# Nanobody mutations at an interface with ribosomal protein L17

The target is 50S ribosomal protein L17 from the Parcubacteria group.

Target sequence: MRKRKSGRKFGREKDQRNALMTHLAGALIANGKIRTTEAKARELRPYVERLITKARKGNLATRRDLGRSLTPRQVKVLVDDIAPKFTSRPGGYTRIIKLPSRKSDGAKQAIIELL

Starting nanobody, numbered sequentially along the chain: QVQLVETGGGLVQPGGSLRLSCTASGFTFYFYEMNWVRQAPGKGLEWLSGIKRGSGSTYYADSVKGRFTISRDNAKNTLYLQMNSLQPDDTAVYFCAKLDTIYDDETGGPYYKYYWGQGTQVTVSS

In silico complex, binder last:
Amino acid sequence: MRKRKSGRKFGREKDQRNALMTHLAGALIANGKIRTTEAKARELRPYVERLITKARKGNLATRRDLGRSLTPRQVKVLVDDIAPKFTSRPGGYTRIIKLPSRKSDGAKQAIIELL
Amino acid sequence: QVQLVETGGGLVQPGGSLRLSCTASGFTFYFYEMNWVRQAPGKGLEWLSGIKRGSGSTYYADSVKGRFTISRDNAKNTLYLQMNSLQPDDTAVYFCAKLDTIYDDETGGPYYKYYWGQGTQVTVSS
Repeated sequence: MRKRKSGRKFGREKDQRNALMTHLAGALIANGKIRTTEAKARELRPYVERLITKARKGNLATRRDLGRSLTPRQVKVLVDDIAPKFTSRPGGYTRIIKLPSRKSDGAKQAIIELL
Repeated sequence: QVQLVETGGGLVQPGGSLRLSCTASGFTFYFYEMNWVRQAPGKGLEWLSGIKRGSGSTYYADSVKGRFTISRDNAKNTLYLQMNSLQPDDTAVYFCAKLDTIYDDETGGPYYKYYWGQGTQVTVSS
């Protein structure tokens, strides 16, 4: 019986998922809008809204924490340009717009955008 | 909903100047490239100038370089076009255009979509 196979798949999938969310968050910060699958958009939303909530605090500890996931440029854009726009909001920093399914494989598509 | 409202058009003599304004709402103005485009009577759309997001770089069509200046005031959500040395062939409806850059996860790159205002008429008299 191989414990190795199950444990390796789980750890690798978690690392790949975190890398995917970090990549998509960076793209959203850079472009303001992403087209992706509906599933990825729904997973991305709470991830990126947590980043925005941290960025609203704006202190040195918060910038260091964000820097573990984001590049210095992305942190600067998020803290200096994006987060201040949402200071008076308790949440709801993004919008998901459903799109027609992708023809190649039928995957449900969506746009996620910063408000 | 994206709204772009152009103002500042009108009648001007050849050699004169006008400044067009475009007030934007319904989106985060800072994040988007903005452009000016015109349509002369009976003709197609002609791209004139663009300004990249933020305090970004400007670029111009050869036909207007040196005469027109694009700028933006991100605090007022307003795009400007200063037009100098106007000639009769500058007569057109001038449109403010928002360029959406949308990152596509499937291709790993961006694609582009334009949104337009209603336009403002500029007439250089003759």

All structures and binding effects described here are computational predictions, not laboratory measurements.

## The CDR loops around target D81, K33 and R35

Round 1 combines Y30H and D104E, and predicted binding is greatly reduced. Binder Y30 in CDR1 originally lies against target D81 and hydrogen-bonds to it, while D104 in CDR3 only grazes target R35. The variant has no reliable pose, so the loss cannot be assigned to either mutation.

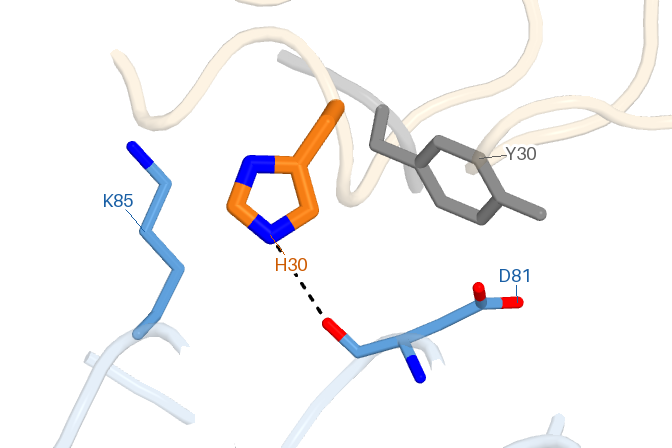
Y30H near target D81 and K85, with the old side chain gray, the new one orange and target residues blue. Throughout, dashed lines are the polar contacts of just the one model drawn; the discussion ignores those that don't recur across predictions.

Round 2, Y32S with D105P, is predicted to weaken binding severely. Binder Y32 makes only marginal contact, but D105 pairs its backbone with that of target R35, hydrogen-bonds to T36 and forms a salt bridge with K40. Proline has neither a backbone NH nor a charge, which may explain why the variant cannot be placed with confidence.

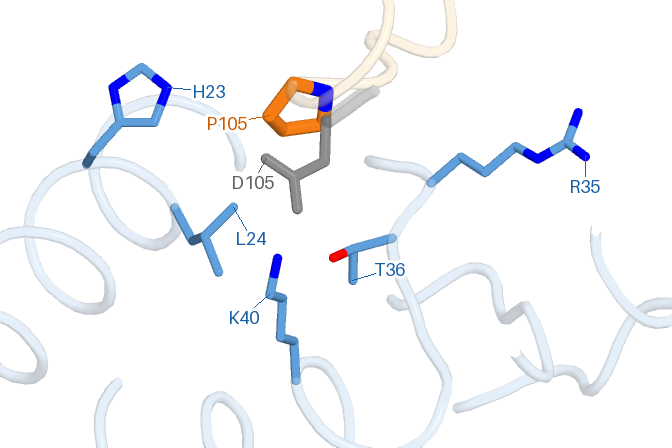
D105P among target H23, L24, R35, T36 and K40.

With G54L and K98Y in round 3, the modelled interaction gets stronger, and both mutations are carried forward. In CDR2, L54 rests against target D81, where glycine makes no lasting contact. In CDR3, Y98 has no steady partner but removes a positive charge near target K33. Added packing or reduced repulsion could account for the gain.

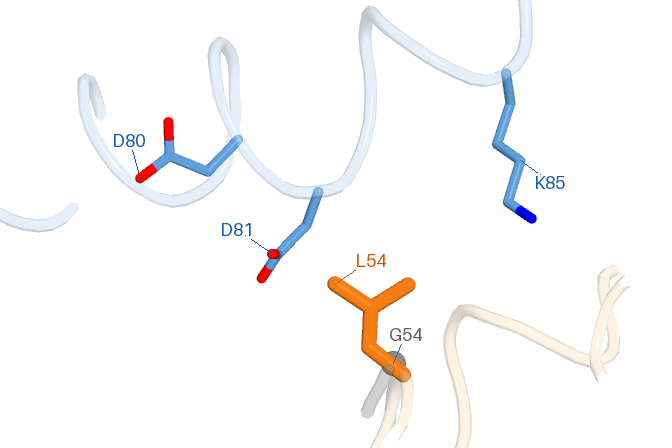
G54L near target D80, D81 and K85, with the old binder superposed on the new pose.

Round 4 introduces F31S and D104W, and predicted binding falls far below that of the best design so far. Binder F31 sits against target I29, I82, L114 and nearby residues, while D104 now leans on target R35. No dependable pose emerges. Serine probably leaves the hydrophobic patch poorly covered, although the bulky tryptophan may also interfere.

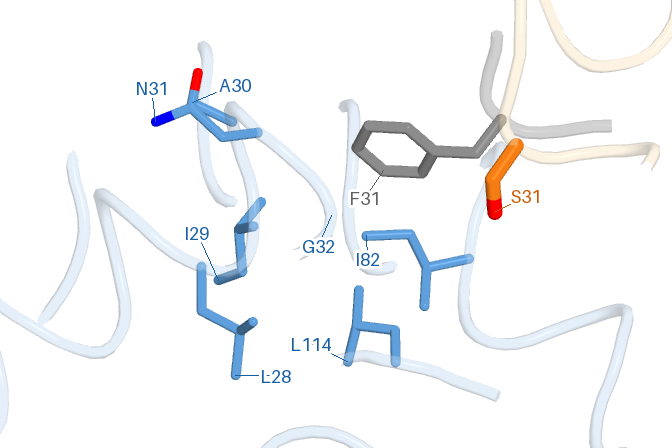
F31S beside target residues including I29, A30, I82 and L114.

In round 5, L54R and T101A make the modelled interaction much weaker, leaving the binding geometry uncertain. Beforehand, binder L54 contacts target D81 and binder T101 contacts target N31. Arginine could in principle pair with D81, but a nearby opposite charge appears insufficient in this combination.

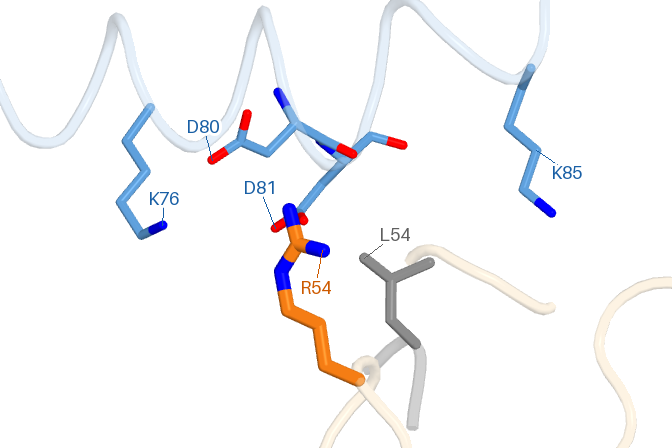
L54R near target K76, D80, D81 and K85, with the variant superposed on the earlier pose.

## CDR3 near target R102 and the K33–R35 strand

Round 6 pairs F29V with E106S; predicted binding is improved, and both are kept. Binder position 29 has no stable target contact before or after, and S106 only brushes target R102, giving up the glutamate's salt bridge. These contacts do not explain the gain. A shift in CDR1 may contribute, as binder Y30 settles against target D81 and binder F31 trades target N31 and G32 for K85.

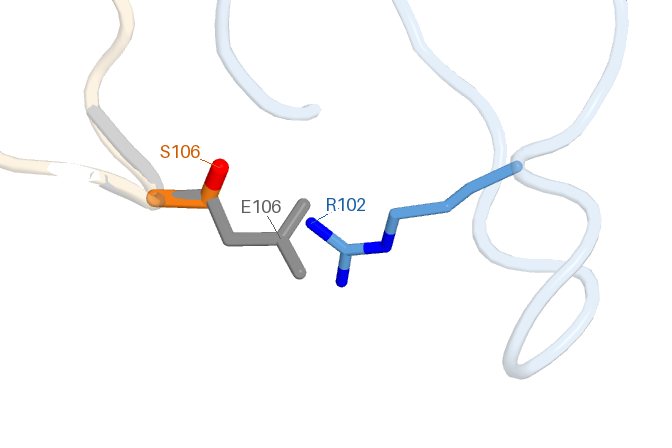
E106S beside target R102.

D100K and I102E, in round 7, are predicted to weaken binding sharply. Binder D100 forms a salt bridge with target K33, and I102 lies along the target strand from K33 to R35. The variant lacks a credible pose, plausibly because lysine turns attraction into repulsion and glutamate puts a charge where a nonpolar side chain fits.

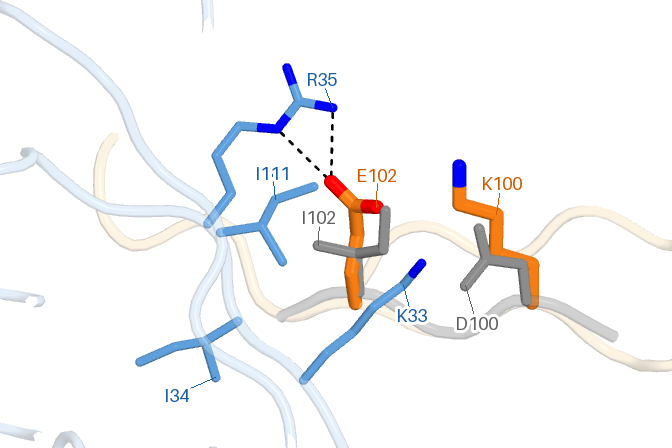
I102E and D100K near target K33, I34, R35 and I111.

## CDR1 and CDR2 near target I29–N31 and D81

Round 8 tests Y30N with R53F, and the modelled interaction gets far weaker. Binder Y30 covers target D81 and K85, while binder R53 donates hydrogen bonds to the backbone of target I29 and A30. The new contacts are unresolved, but asparagine offers less packing surface and a phenyl ring cannot donate those bonds.

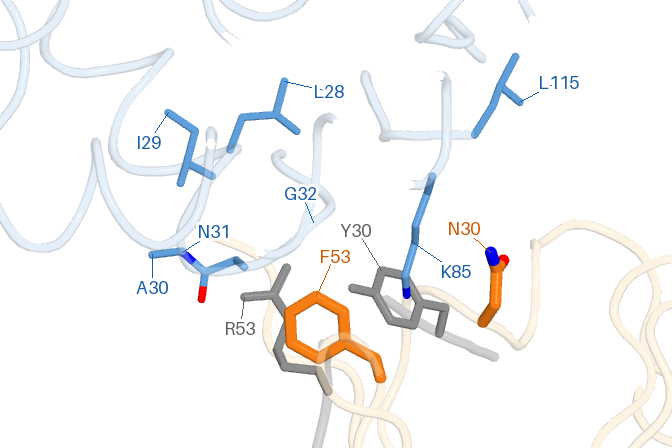
R53F and Y30N near target L28–G32, K85 and L115.

Predicted binding is greatly reduced by R53Y and L54V in round 9, with no trustworthy pose. Tyrosine's single hydroxyl is probably a poor substitute for the several donors that binder R53 offers the target backbone. Valine also shortens binder L54, which here touches target D81 and I82, so either change may contribute.

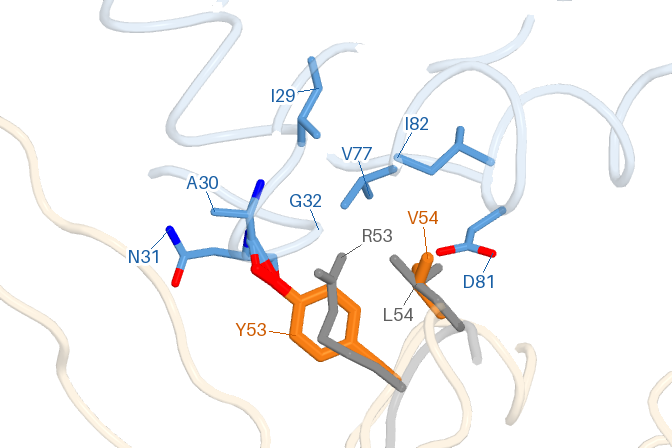
R53Y and L54V near target I29–G32, V77, D81 and I82.

## CDR3 side chains near target K33 and R35

Round 10 combines the reversion Y98K with Y112R. Predicted binding is greatly improved, and this becomes the best design so far. Binder Y98, which by now hydrogen-bonds to target K33, gives way to a lysine close to that like charge, and position 112 has no persistent target contact with either residue. Neither site explains the result directly. The effect may run through CDR1, where Y32 gains packing and a hydrogen bond to the backbone of target G32.

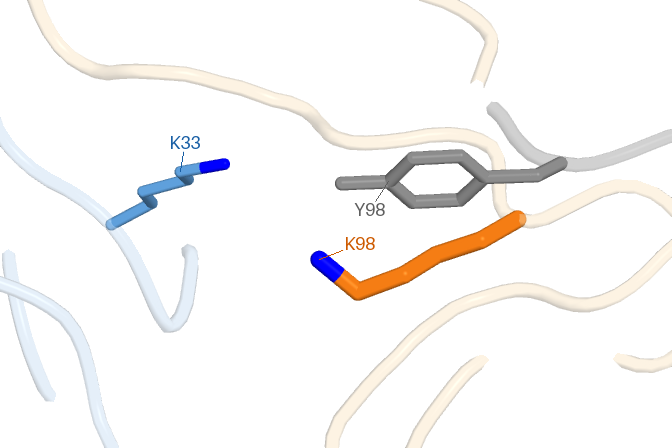
Y98K beside target K33.

In round 11, S106A and Y111E are predicted to weaken binding substantially. Binder position 106 still only skims target R102. Binder E111 replaces tyrosine's packing against target R35 with a salt bridge, and binder D104 also bridges to R35. The aromatic ring may be worth more than these charge pairs, though the alanine's effect is not separated.

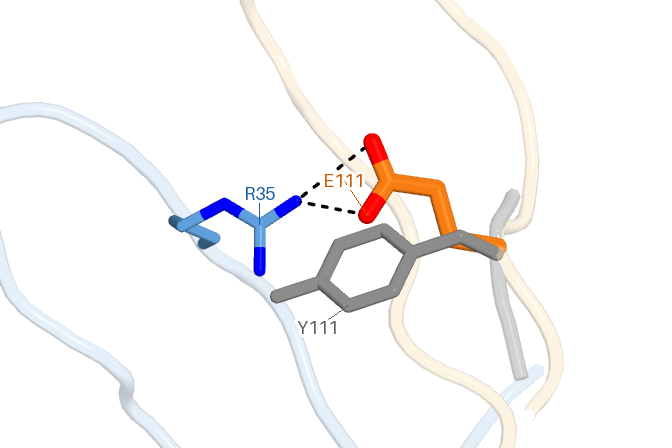
Y111E beside target R35.

## The CDR loops around target D81, the C terminus and R35

After Y30E and R53M in round 12, the modelled interaction is much weaker and the complex is poorly defined. Glutamate may be repelled by target D81, the hydrogen-bond partner of binder Y30. Methionine, like the aromatic residues tried at position 53, is unlikely to reproduce arginine's bonds to target I29 and A30.

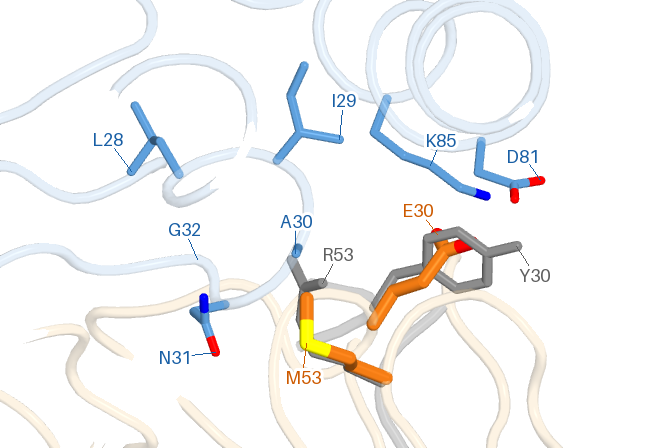
R53M and Y30E near target L28–G32, D81 and K85.

Round 13 brings S55G and R112E, and predicted binding is reduced. Glycine loses a faint contact between binder S55 and target D81, while neither residue at binder position 112 engages the target steadily. The contacts explain little; altered loop flexibility or charge balance within the nanobody is possible.

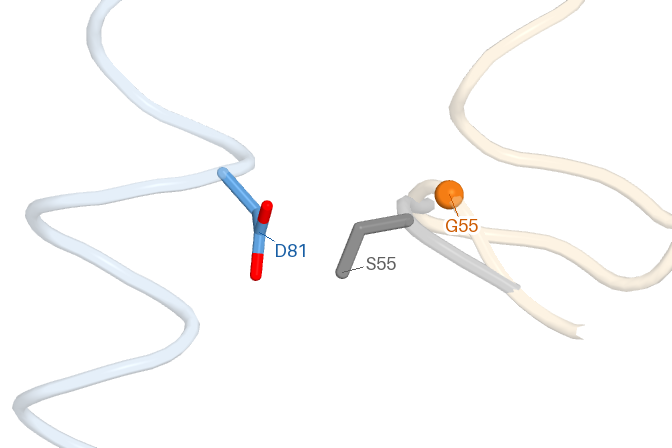
S55G beside target D81.

With T28I and Y30H in round 14, predicted binding is essentially unchanged, and neither is retained. Binder I28 keeps the backbone pairing with target L115, exchanging threonine's side-chain hydrogen bond for packing against F86 and L115. Binder H30 still touches target K85 and bonds to the backbone of D81. Histidine is thus tolerated here, suggesting that the loss in round 1 involves D104E or the different surrounding sequence.

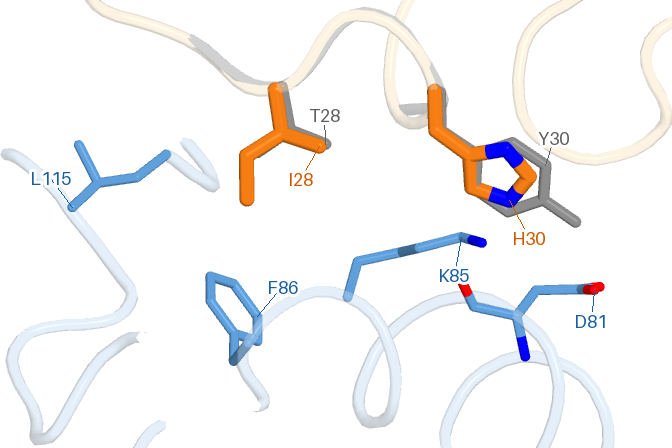
T28I and Y30H near target D81, K85, F86 and L115.

Y32R and D104L make the modelled interaction far weaker in round 15. Binder R32 gains a salt bridge with target E113, but loses tyrosine's contacts with target G32 and approaches the positive R95. Binder L104 still lies against target R35, without aspartate's complementary charge. Either the lost G32 contacts or less favorable electrostatics could be responsible.

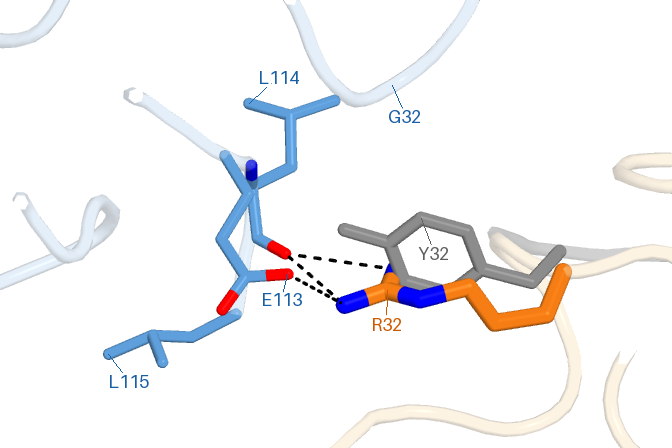
Y32R among target G32, E113, L114 and L115.

Round 16 joins L54V with Y111G, and predicted binding is greatly reduced. Binder V54 preserves contact with target D81, whereas G111 no longer reaches target R35; binder Y32 also loses its hold on target G32. Together with round 11, this points to a role for the Y111 ring, although valine also appears in round 9 and may share the cost.

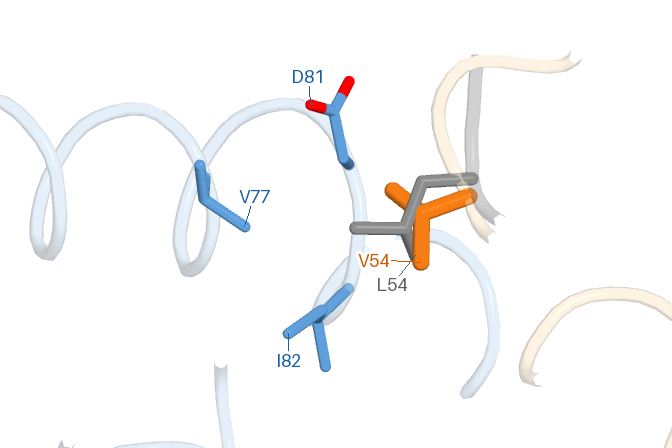
L54V near target V77, D81 and I82.

## The interface as a whole

The best design overall comes from round 10 and carries F29V, G54L, E106S and Y112R, with K98 restored. Its predicted binding is much stronger than that of the starting nanobody, and its interface is modelled with confidence.

Final sequence: QVQLVETGGGLVQPGGSLRLSCTASGFTVYFYEMNWVRQAPGKGLEWLSGIKRLSGSTYYADSVKGRFTISRDNAKNTLYLQMNSLQPDDTAVYFCAKLDTIYDDSTGGPYRKYYWGQGTQVTVSS

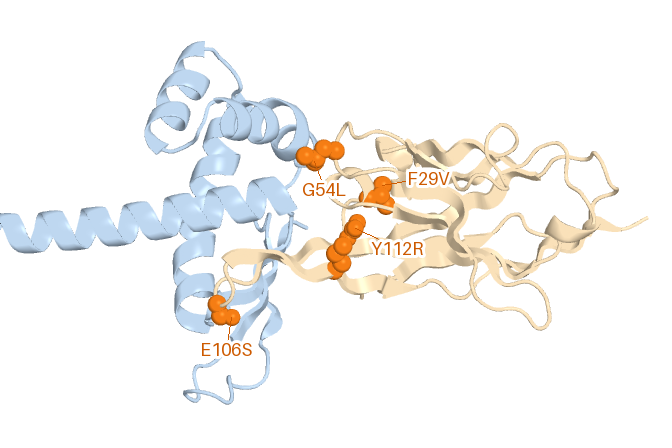
The final complex, with the target pale blue, the binder pale orange and side chains that differ from the start as orange spheres.

The predictions favor a CDR3 that pairs with the target's K33–R35 strand through the backbones of Y103 and D105. Around this pairing, they favor acidic residues at binder positions 100 and 105 for target K33 and K40, a nonpolar residue at 102, tyrosine at 103 for target H23, A27 and I34, and an aromatic ring at 111 against target R35. Every variant replacing binder D104 fares much worse, though always alongside another mutation.

In CDR1, the preference is for phenylalanine at 31 against target I82 and L114, tyrosine at 32 by target G32, and a hydrogen-bonding ring at 30 near target D81 and K85. In CDR2, it is for arginine at 53 to bond to the target backbone and leucine at 54 for packing. Binder V29, S106 and R112 accompany predicted gains without a clear direct role.

Because all mutations come in pairs, these individual preferences remain inferences. The predictions argue against proline in the paired strand, charge reversal at 100, removing the aromatic rings at 31, 32 and 111, and trading established packing for a new salt bridge.